# A minibinder against an SRPBCC family protein

The starting design is a 67-residue minibinder set against an SRPBCC family protein from Actinomycetota.

Target: MAEFTNEILIDAPAREVWAVVGAAERQAEWFPGMVSSTVEDGIRTIGTAAGGFLLEKILSVDHEQMRFEYTITGPLQFEHHLGSLQVESEGGSSRVSYRQEIRPEALTYALRAATGDALFGLKDLVETGTYSRGFQPANGG

Starting design: MKEKMVKIYIFVNEKTGKFILSKDEEKLKKIPNALKVGEQEIPKSKYEKFENLLDGFLAKHVEKIID

Co-folded model of the target and the binder:
Amino acid sequence: MAEFTNEILIDAPAREVWAVVGAAERQAEWFPGMVSSTVEDGIRTIGTAAGGFLLEKILSVDHEQMRFEYTITGPLQFEHHLGSLQVESEGGSSRVSYRQEIRPEALTYALRAATGDALFGLKDLVETGTYSRGFQPANGG
Amino acid sequence: MKEKMVKIYIFVNEKTGKFILSKDEEKLKKIPNALKVGEQEIPKSKYEKFENLLDGFLAKHVEKIID
């Protein structure tokens, strides 16, 4: 069993970061190499630029705690996988922690690299203002 | 007109943590320290571009494709 956590500071309020992280269908907007993300019945299907896909089961989305957990169910053959994202306020900024639990350990290198790249993608999206406003346009705009 | 698909086998080099891909699973099984971690059908056009376009989620972590 391998376990690791990547972290990043994002210069934005936590609720703005969570509006992206907590919306499972938006992952392709910030995760490099993903071209689509769709959710149906708690299963997230990720299309990749290489023409493949990943299937993930969404385990929990805790909007109060700003915590998102999921597991990859295929076609990569994990013995165990848990992905966890946690958003926390830090003054006027946010800390995002992306934790992975992985077996077999041979898959750790690729996932550690991908997780780090994803956090930089999230930071860039949120800080540049290029992400869509939330999926609930209560203010009409 | 359907896009043609090719089945690829996905092994990981346990020493480097990088992927080794092939349409031929038996060639992969002969590689020392290679562990099978999946298989997937992808469009043939994407497979043929794979070595020349490092633009996929996993493409950055592929060390070898064996024809």
């Amino acid at each position: 069993m391998a376990e690791f956590t990547n972290e990043i500071l994002i210069d934005a309020p936590a609720r703005e970061v969570w509006a992206v992280v907590g919306a499972a269908e938006r992952q392709a907007e910030w995760f490099p190499g993903m071209v689509s993300s769709t959710v149906e019945d708690g299963i997230r299907t990720i299309g990749t630029a290489a023409g493949g896909f990943l299937l993930e089961k969404i385990l929990s989305v805790d909007h109060e705690q700003m915590r998102f957990e999921y597991t990859i169910t295929g076609p990569l053959q994990f013995e165990h996988h848990l992905g966890s994202l946690q958003v926390e306020s830090e003054g006027g900024s946010s800390r995002v922690s992306y934790r992975q639990e992985i077996r077999p350990e041979a898959l750790t290198y690729a996932l550690r690299a991908a997780t780090g790249d994803a956090l930089f993608g999230l930071k860039d999206l949120v800080e540049t203002g290029t992400y869509s406003r939330g999926f609930q346009p209560a203010n009409g705009g | 007109m359907k896009e043609k698909m090719v089945k690829i086998y996905i092994f990981v080099n346990e020493k480097t943590g990088k992927f080794i891909l092939s349409k031929d699973e038996e060639k992969l099984k002969k590689i020392p320290n290679a562990l099978k971690v999946g298989e997937q059908e992808i469009p043939k056009s994407k497979y043929e571009k794979f070595e020349n376009l490092l633009d996929g989620f996993l493409a950055k972590h592929v060390e070898k494709i064996i024809d």

The binder's strand 3 runs past target G51–F53, P75 and Q77, while its helix 2 rests on target A50. Its strand 2 and helix 3 meet the target helix spanning A106 to D117. All structures and outcomes here come from prediction, not from an assay. Each design is made from, and compared with, the best so far, called the parent. Edited residues are always the binder's.

## Helix 3 and strand 3

The first design combines E14N and F57I. E14 lies in a loop against target A106; F57, in helix 3, contacts target F31, M34, T48, L54 and A114. The prediction: probably a far worse binder, with no reliable placement. Isoleucine may fill the ring's hydrophobic site poorly, though E14N could also be responsible.

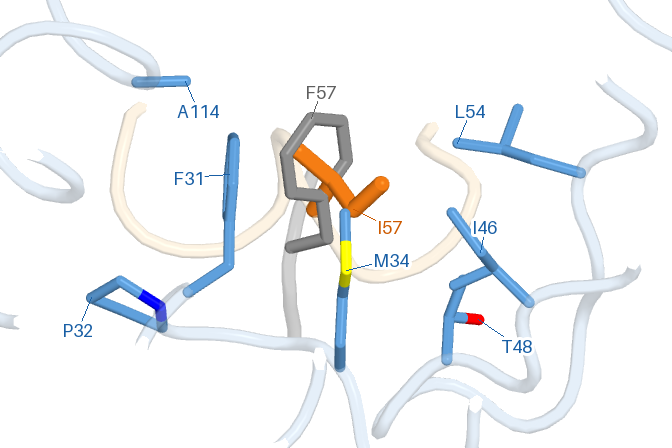
F57I near target F31, M34, L54 and A114, with the old side chain gray, the new one orange and target residues blue. Dashes in these pictures mark polar contacts in a single prediction; some don't hold up in repeat predictions, and the text doesn't count them.

V37E and Q40R both alter strand 3. V37 touches target L107 and shares a backbone hydrogen bond with Q77; Q40 meets target G52, F53 and P75, hydrogen bonding to the F53 backbone. The edits render the binder far less potent in prediction, its position uncertain. Charges may be hard to accommodate along this closely fitted strand.

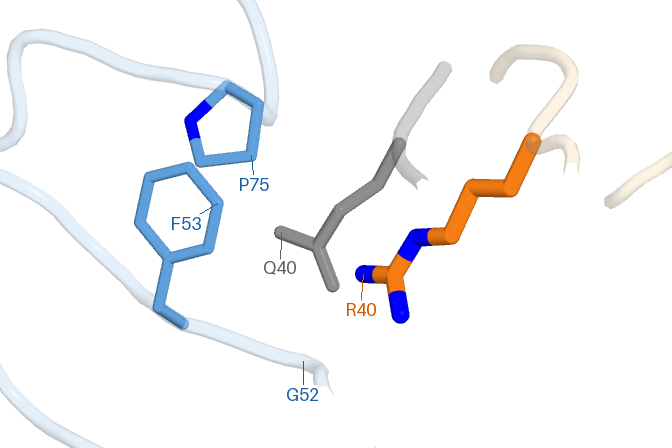
Q40R beside target G52, F53 and P75.

Next come K18H, where the strand 2 lysine leans on target Y109, and F57W, at the phenylalanine's site by target F31 and M34. After these edits, the binder is predicted to hold on more tightly than the parent. H18 keeps Y109, while W57 trades target T48 for L76 and L111. Binder L53 also gains target A50, and binder H61 gains Y109. The larger ring plausibly buries more hydrophobic surface, although its effect is not isolated. This becomes the parent.

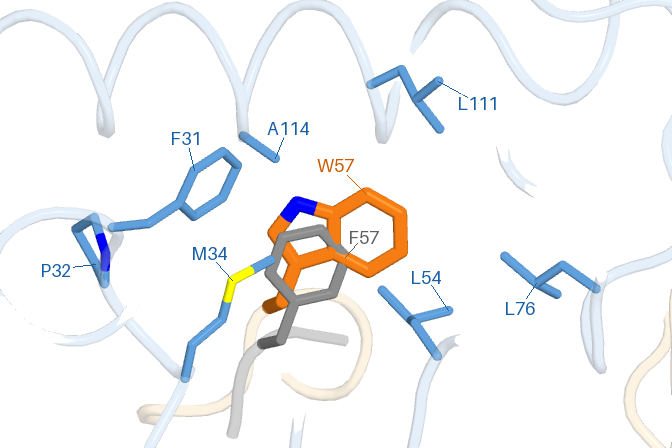
F57W among target F31, M34, L54, L76, L111 and A114.

## Strands 2 and 3, and helix 2

F19M replaces a strand 2 ring resting on target L107 and A110, and E39Q a strand 3 glutamate grazing target P75. The computed verdict is a much weaker binder, without a settled pose. Flexible methionine may be a poor substitute for a flat, rigid ring.

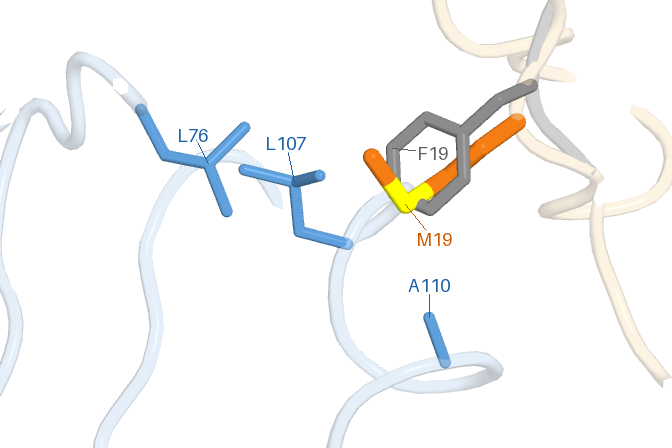
F19M near target L76, L107 and A110.

F19A changes the same ring, alongside Q40K at the glutamine bonded to target F53. The pair leaves the binder far less potent in the model, and no dependable complex emerges. Alanine would leave a gap, and lysine may not reproduce the amide's hydrogen bonding.

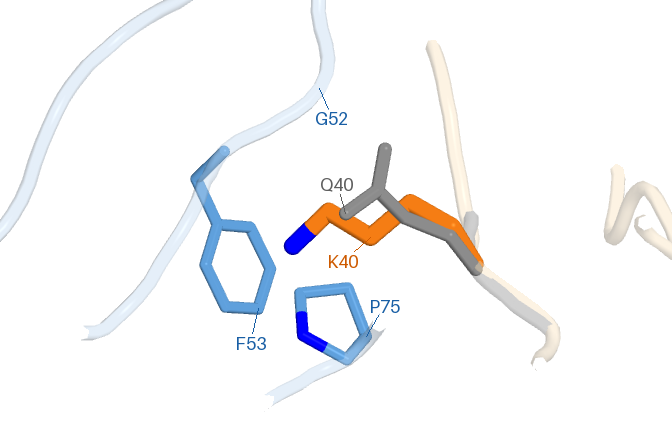
Q40K overlaid on the parent's pose, beside target G52, F53 and P75.

K46I and L53I edit two helix 2 residues that both touch target A50. Afterwards, the predicted hold is far looser than the parent's, and the pose is unresolved. Two β-branched side chains may strain the helix or fit that target loop badly.

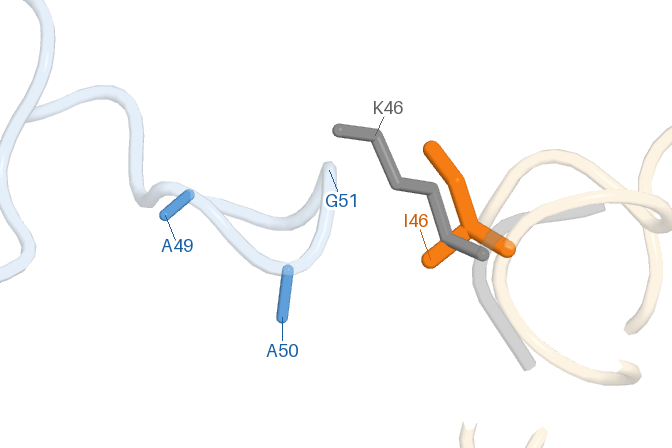
K46I overlaid on the parent's pose, near target A49, A50 and G51.

H18I changes the contact with target Y109, and I42Q a strand 3 residue lying on target G51. The forecast: probably a much poorer binder, which the model cannot place with confidence. Glycine exposes a flat stretch of backbone that may prefer a compact nonpolar cover to a long polar one.

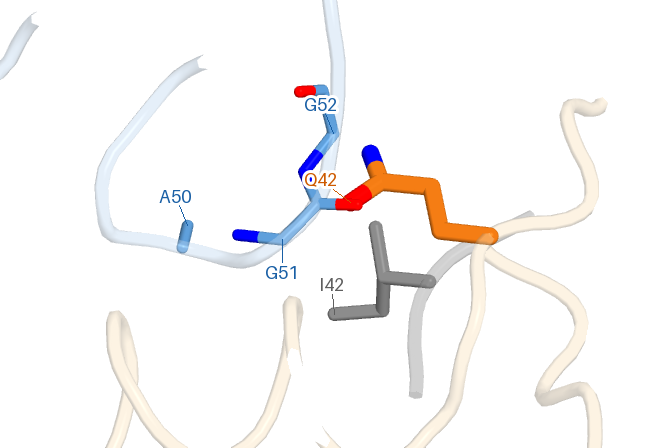
I42Q overlaid on the parent's pose, near target A50, G51 and G52.

L35I and E41N sit in strand 3, where L35 meets target P104 and E41 has no consistent partner. They make the binder far less potent by prediction, with no clear docking position. The contacts do not explain so large a loss from such modest edits.

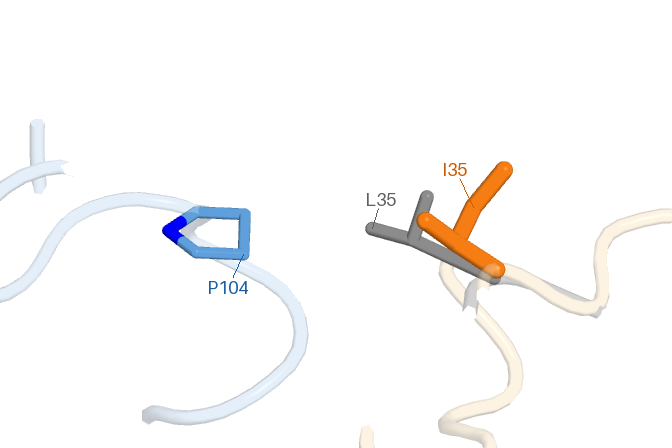
L35I overlaid on the parent's pose, beside target P104.

E39Q, at the fringe of target P75, now joins I42M, over target G51. With these edits, the binder is expected to hold far more loosely than the parent, and its placement is doubtful. Methionine may be too long here, but E39Q has now appeared in two weakened designs and could contribute to both.

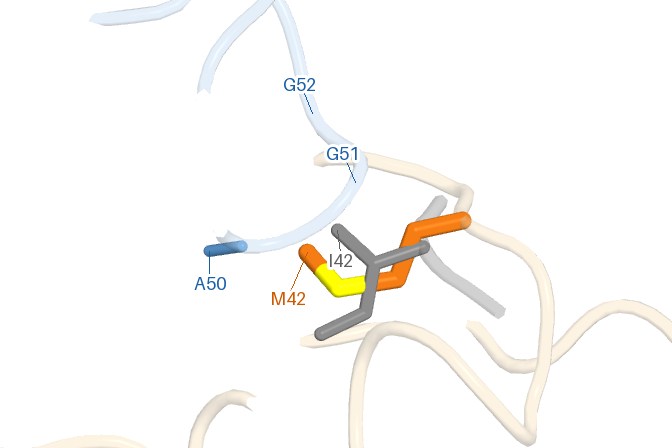
I42M overlaid on the parent's pose, near target A50, G51 and G52.

## Helix 3 and the neighbouring strands

I10M edits a strand 1 residue just brushing target L76, and H61I a helix 3 residue against target Y109 and A110. The prediction: probably a better binder. M10 now lies against L76, and I61 keeps both partners. The pose shifts: binder F19 gains target L76 and binder K46 gains G51, while binder Q40 stops packing against F53 and binder W57 leaves L54 and L111. Longer reach at 10 and a nonpolar side chain at 61 may both suit these hydrophobic surfaces. Both edits carry forward.

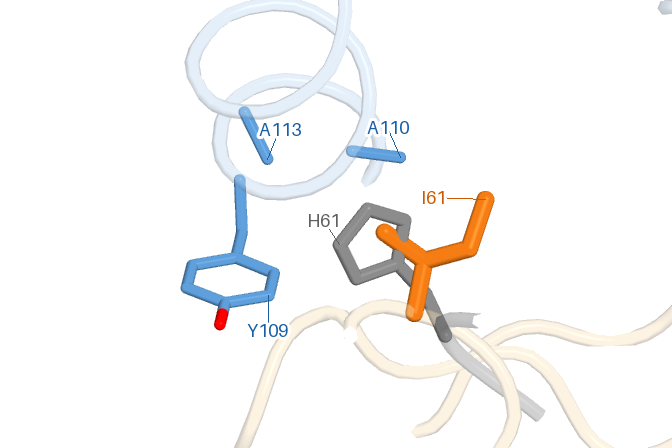
H61I beside target Y109, A110 and A113.

H18K restores the original residue at the target Y109 contact, and I42V shortens the side chain on target G51. Together they render the binder about equally potent in prediction. Both contacts persist, suggesting that valine, compact and β-branched like isoleucine, covers the glycine adequately. The parent stays.

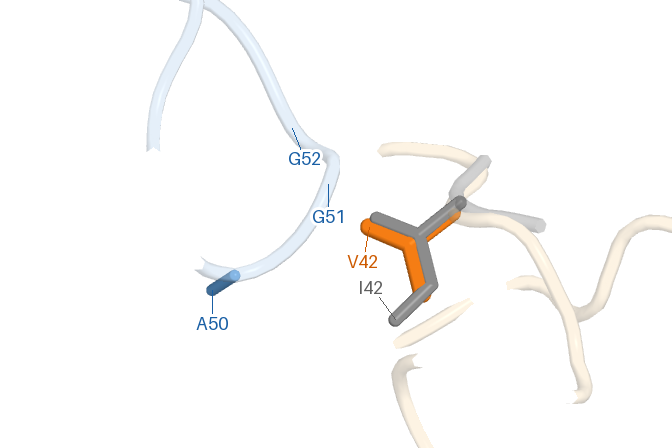
I42V near target A50, G51 and G52.

H18K, at target Y109, is next paired with W57L. In the shifted pose, W57 contacts target P32, A114, D117 and F135 and hydrogen bonds to D117. After these edits, the modelled hold is tighter than the parent's. K18 keeps Y109, and L57 settles on target A113 and A114. Binder V37 gains target L76, while binder M10, K46 and L53 lose L76, G51 and A50 respectively.

Since H18K just appeared in a neutral design, W57L is the likelier cause. Leucine favors helices and may let this one sit snugly on the two alanines, despite the lost hydrogen bond. This is the new parent.

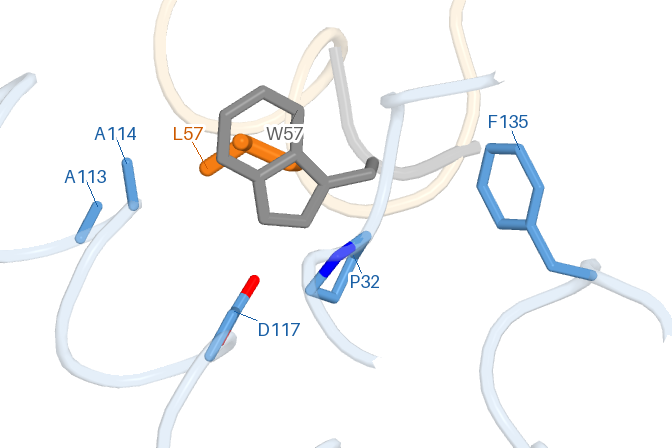
W57L near target P32, A113, A114, D117 and F135.

M10Q alters a residue now skimming target P75 and L76; K60I replaces the helix 3 lysine that forms a salt bridge with target D117. The computed result is a far worse binder with no trustworthy pose. Isoleucine cannot pair with the aspartate, a plausible cost, though the polar edit at 10 may matter too.

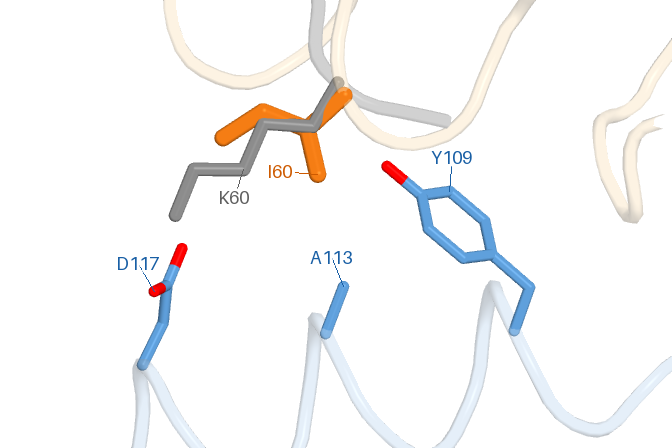
K60I overlaid on the parent's pose, near target Y109, A113 and D117.

L57K and K60N change the leucine on target A113 and A114 and the lysine paired with D117. They render the binder far less potent in the model. K57 finds no stable partner, N60 only grazes target Y109, and binder V37, P43 and K46 lose contacts too. Moving the positive charge one turn along the helix apparently replaces neither the salt bridge nor the hydrophobic packing.

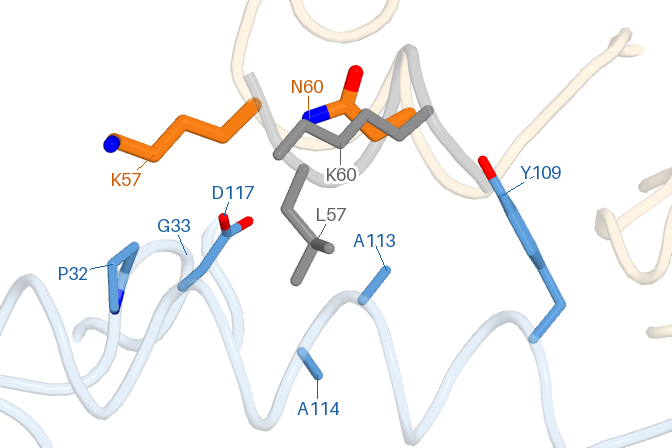
L57K and K60N near target Y109, A113, A114 and D117.

E41Y edits a strand 3 residue lightly touching target G51, and L57P the leucine on the two target alanines. The binder's predicted grip becomes far looser than the parent's, with no convincing placement. Proline lacks a backbone NH and probably distorts helix 3, obscuring any effect of the tyrosine.

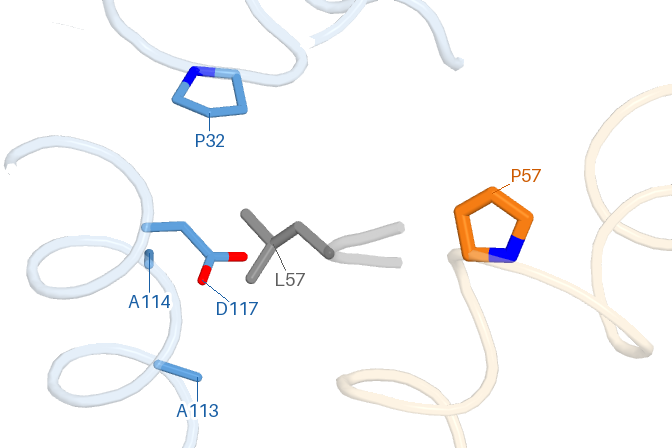
L57P overlaid on the parent's pose, near target P32, A113, A114 and D117.

## The strands beside target L76 and L107

T16Y changes a loop residue at the edge of target Y109. V37N accompanies it, replacing a valine that contacts target L76 and L107 and pairs its backbone with Q77. The prediction: probably a much worse binder. The pose is different, with Y16 still marginal to Y109, and N37 touching target P104 and hydrogen bonding to the Q77 backbone. Both leucine contacts are gone, suggesting that position 37 needs a nonpolar side chain.

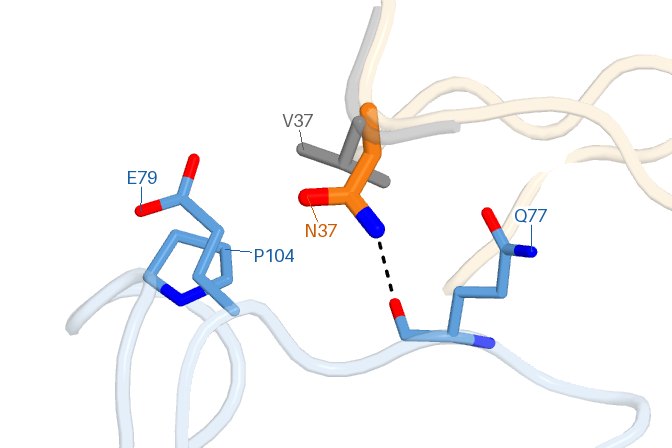
V37N near target Q77, E79 and P104, with the old binder overlaid on the new pose.

F19N replaces the ring on target L76, L107 and A110, and E39I the glutamate skirting target P75. The edits leave predicted potency far lower and the pose undetermined. A small amide probably cannot cover this hydrophobic patch, although E39I is not tested separately.

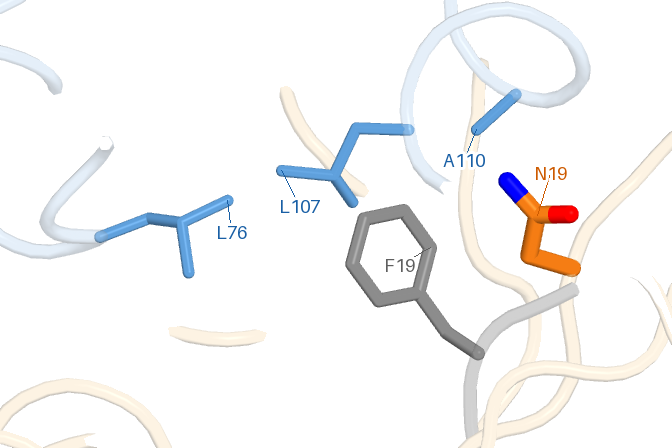
F19N near target L76, L107 and A110.

## The whole interface

The best design comes from H18K with W57L and differs from the start by I10M, F57L and H61I. It is predicted to bind far better than the start, through a confidently modelled interface.

Final design: MKEKMVKIYMFVNEKTGKFILSKDEEKLKKIPNALKVGEQEIPKSKYEKFENLLDGLLAKIVEKIID

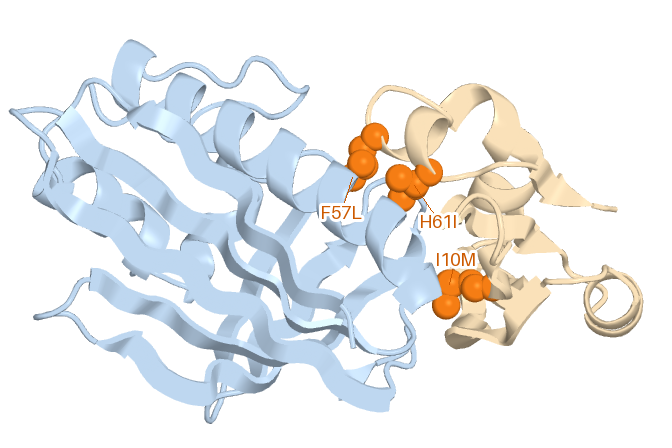
The final complex, with the target pale blue, the binder pale orange and side chains that differ from the start as orange spheres.

The predictions favor nonpolar cover for the target's helix and nearby L76: binder F19 on L76, L107 and A110, V37 on the two leucines, L57 on A113 and A114, and I61 on A110. Binder K60 supplies the positive partner for target D117, while position 18 accepts lysine or histidine against Y109.

Along strand 3, they favor keeping L35 on target P104, V37's backbone bond to Q77, Q40's bond to F53, and isoleucine or valine at 42 over G51. Binder K46 and F50 cover target A50.

The edits to avoid, with the caveat that each was tested in a pair, are those that remove the ring at 19, make 37 polar, put a positive charge at 40, lengthen 42, place isoleucine, lysine or proline at 57, or take the charge from 60. Even lightly engaged E39 and E41 change only in designs predicted to bind far worse, so a peripheral position is not necessarily free to vary.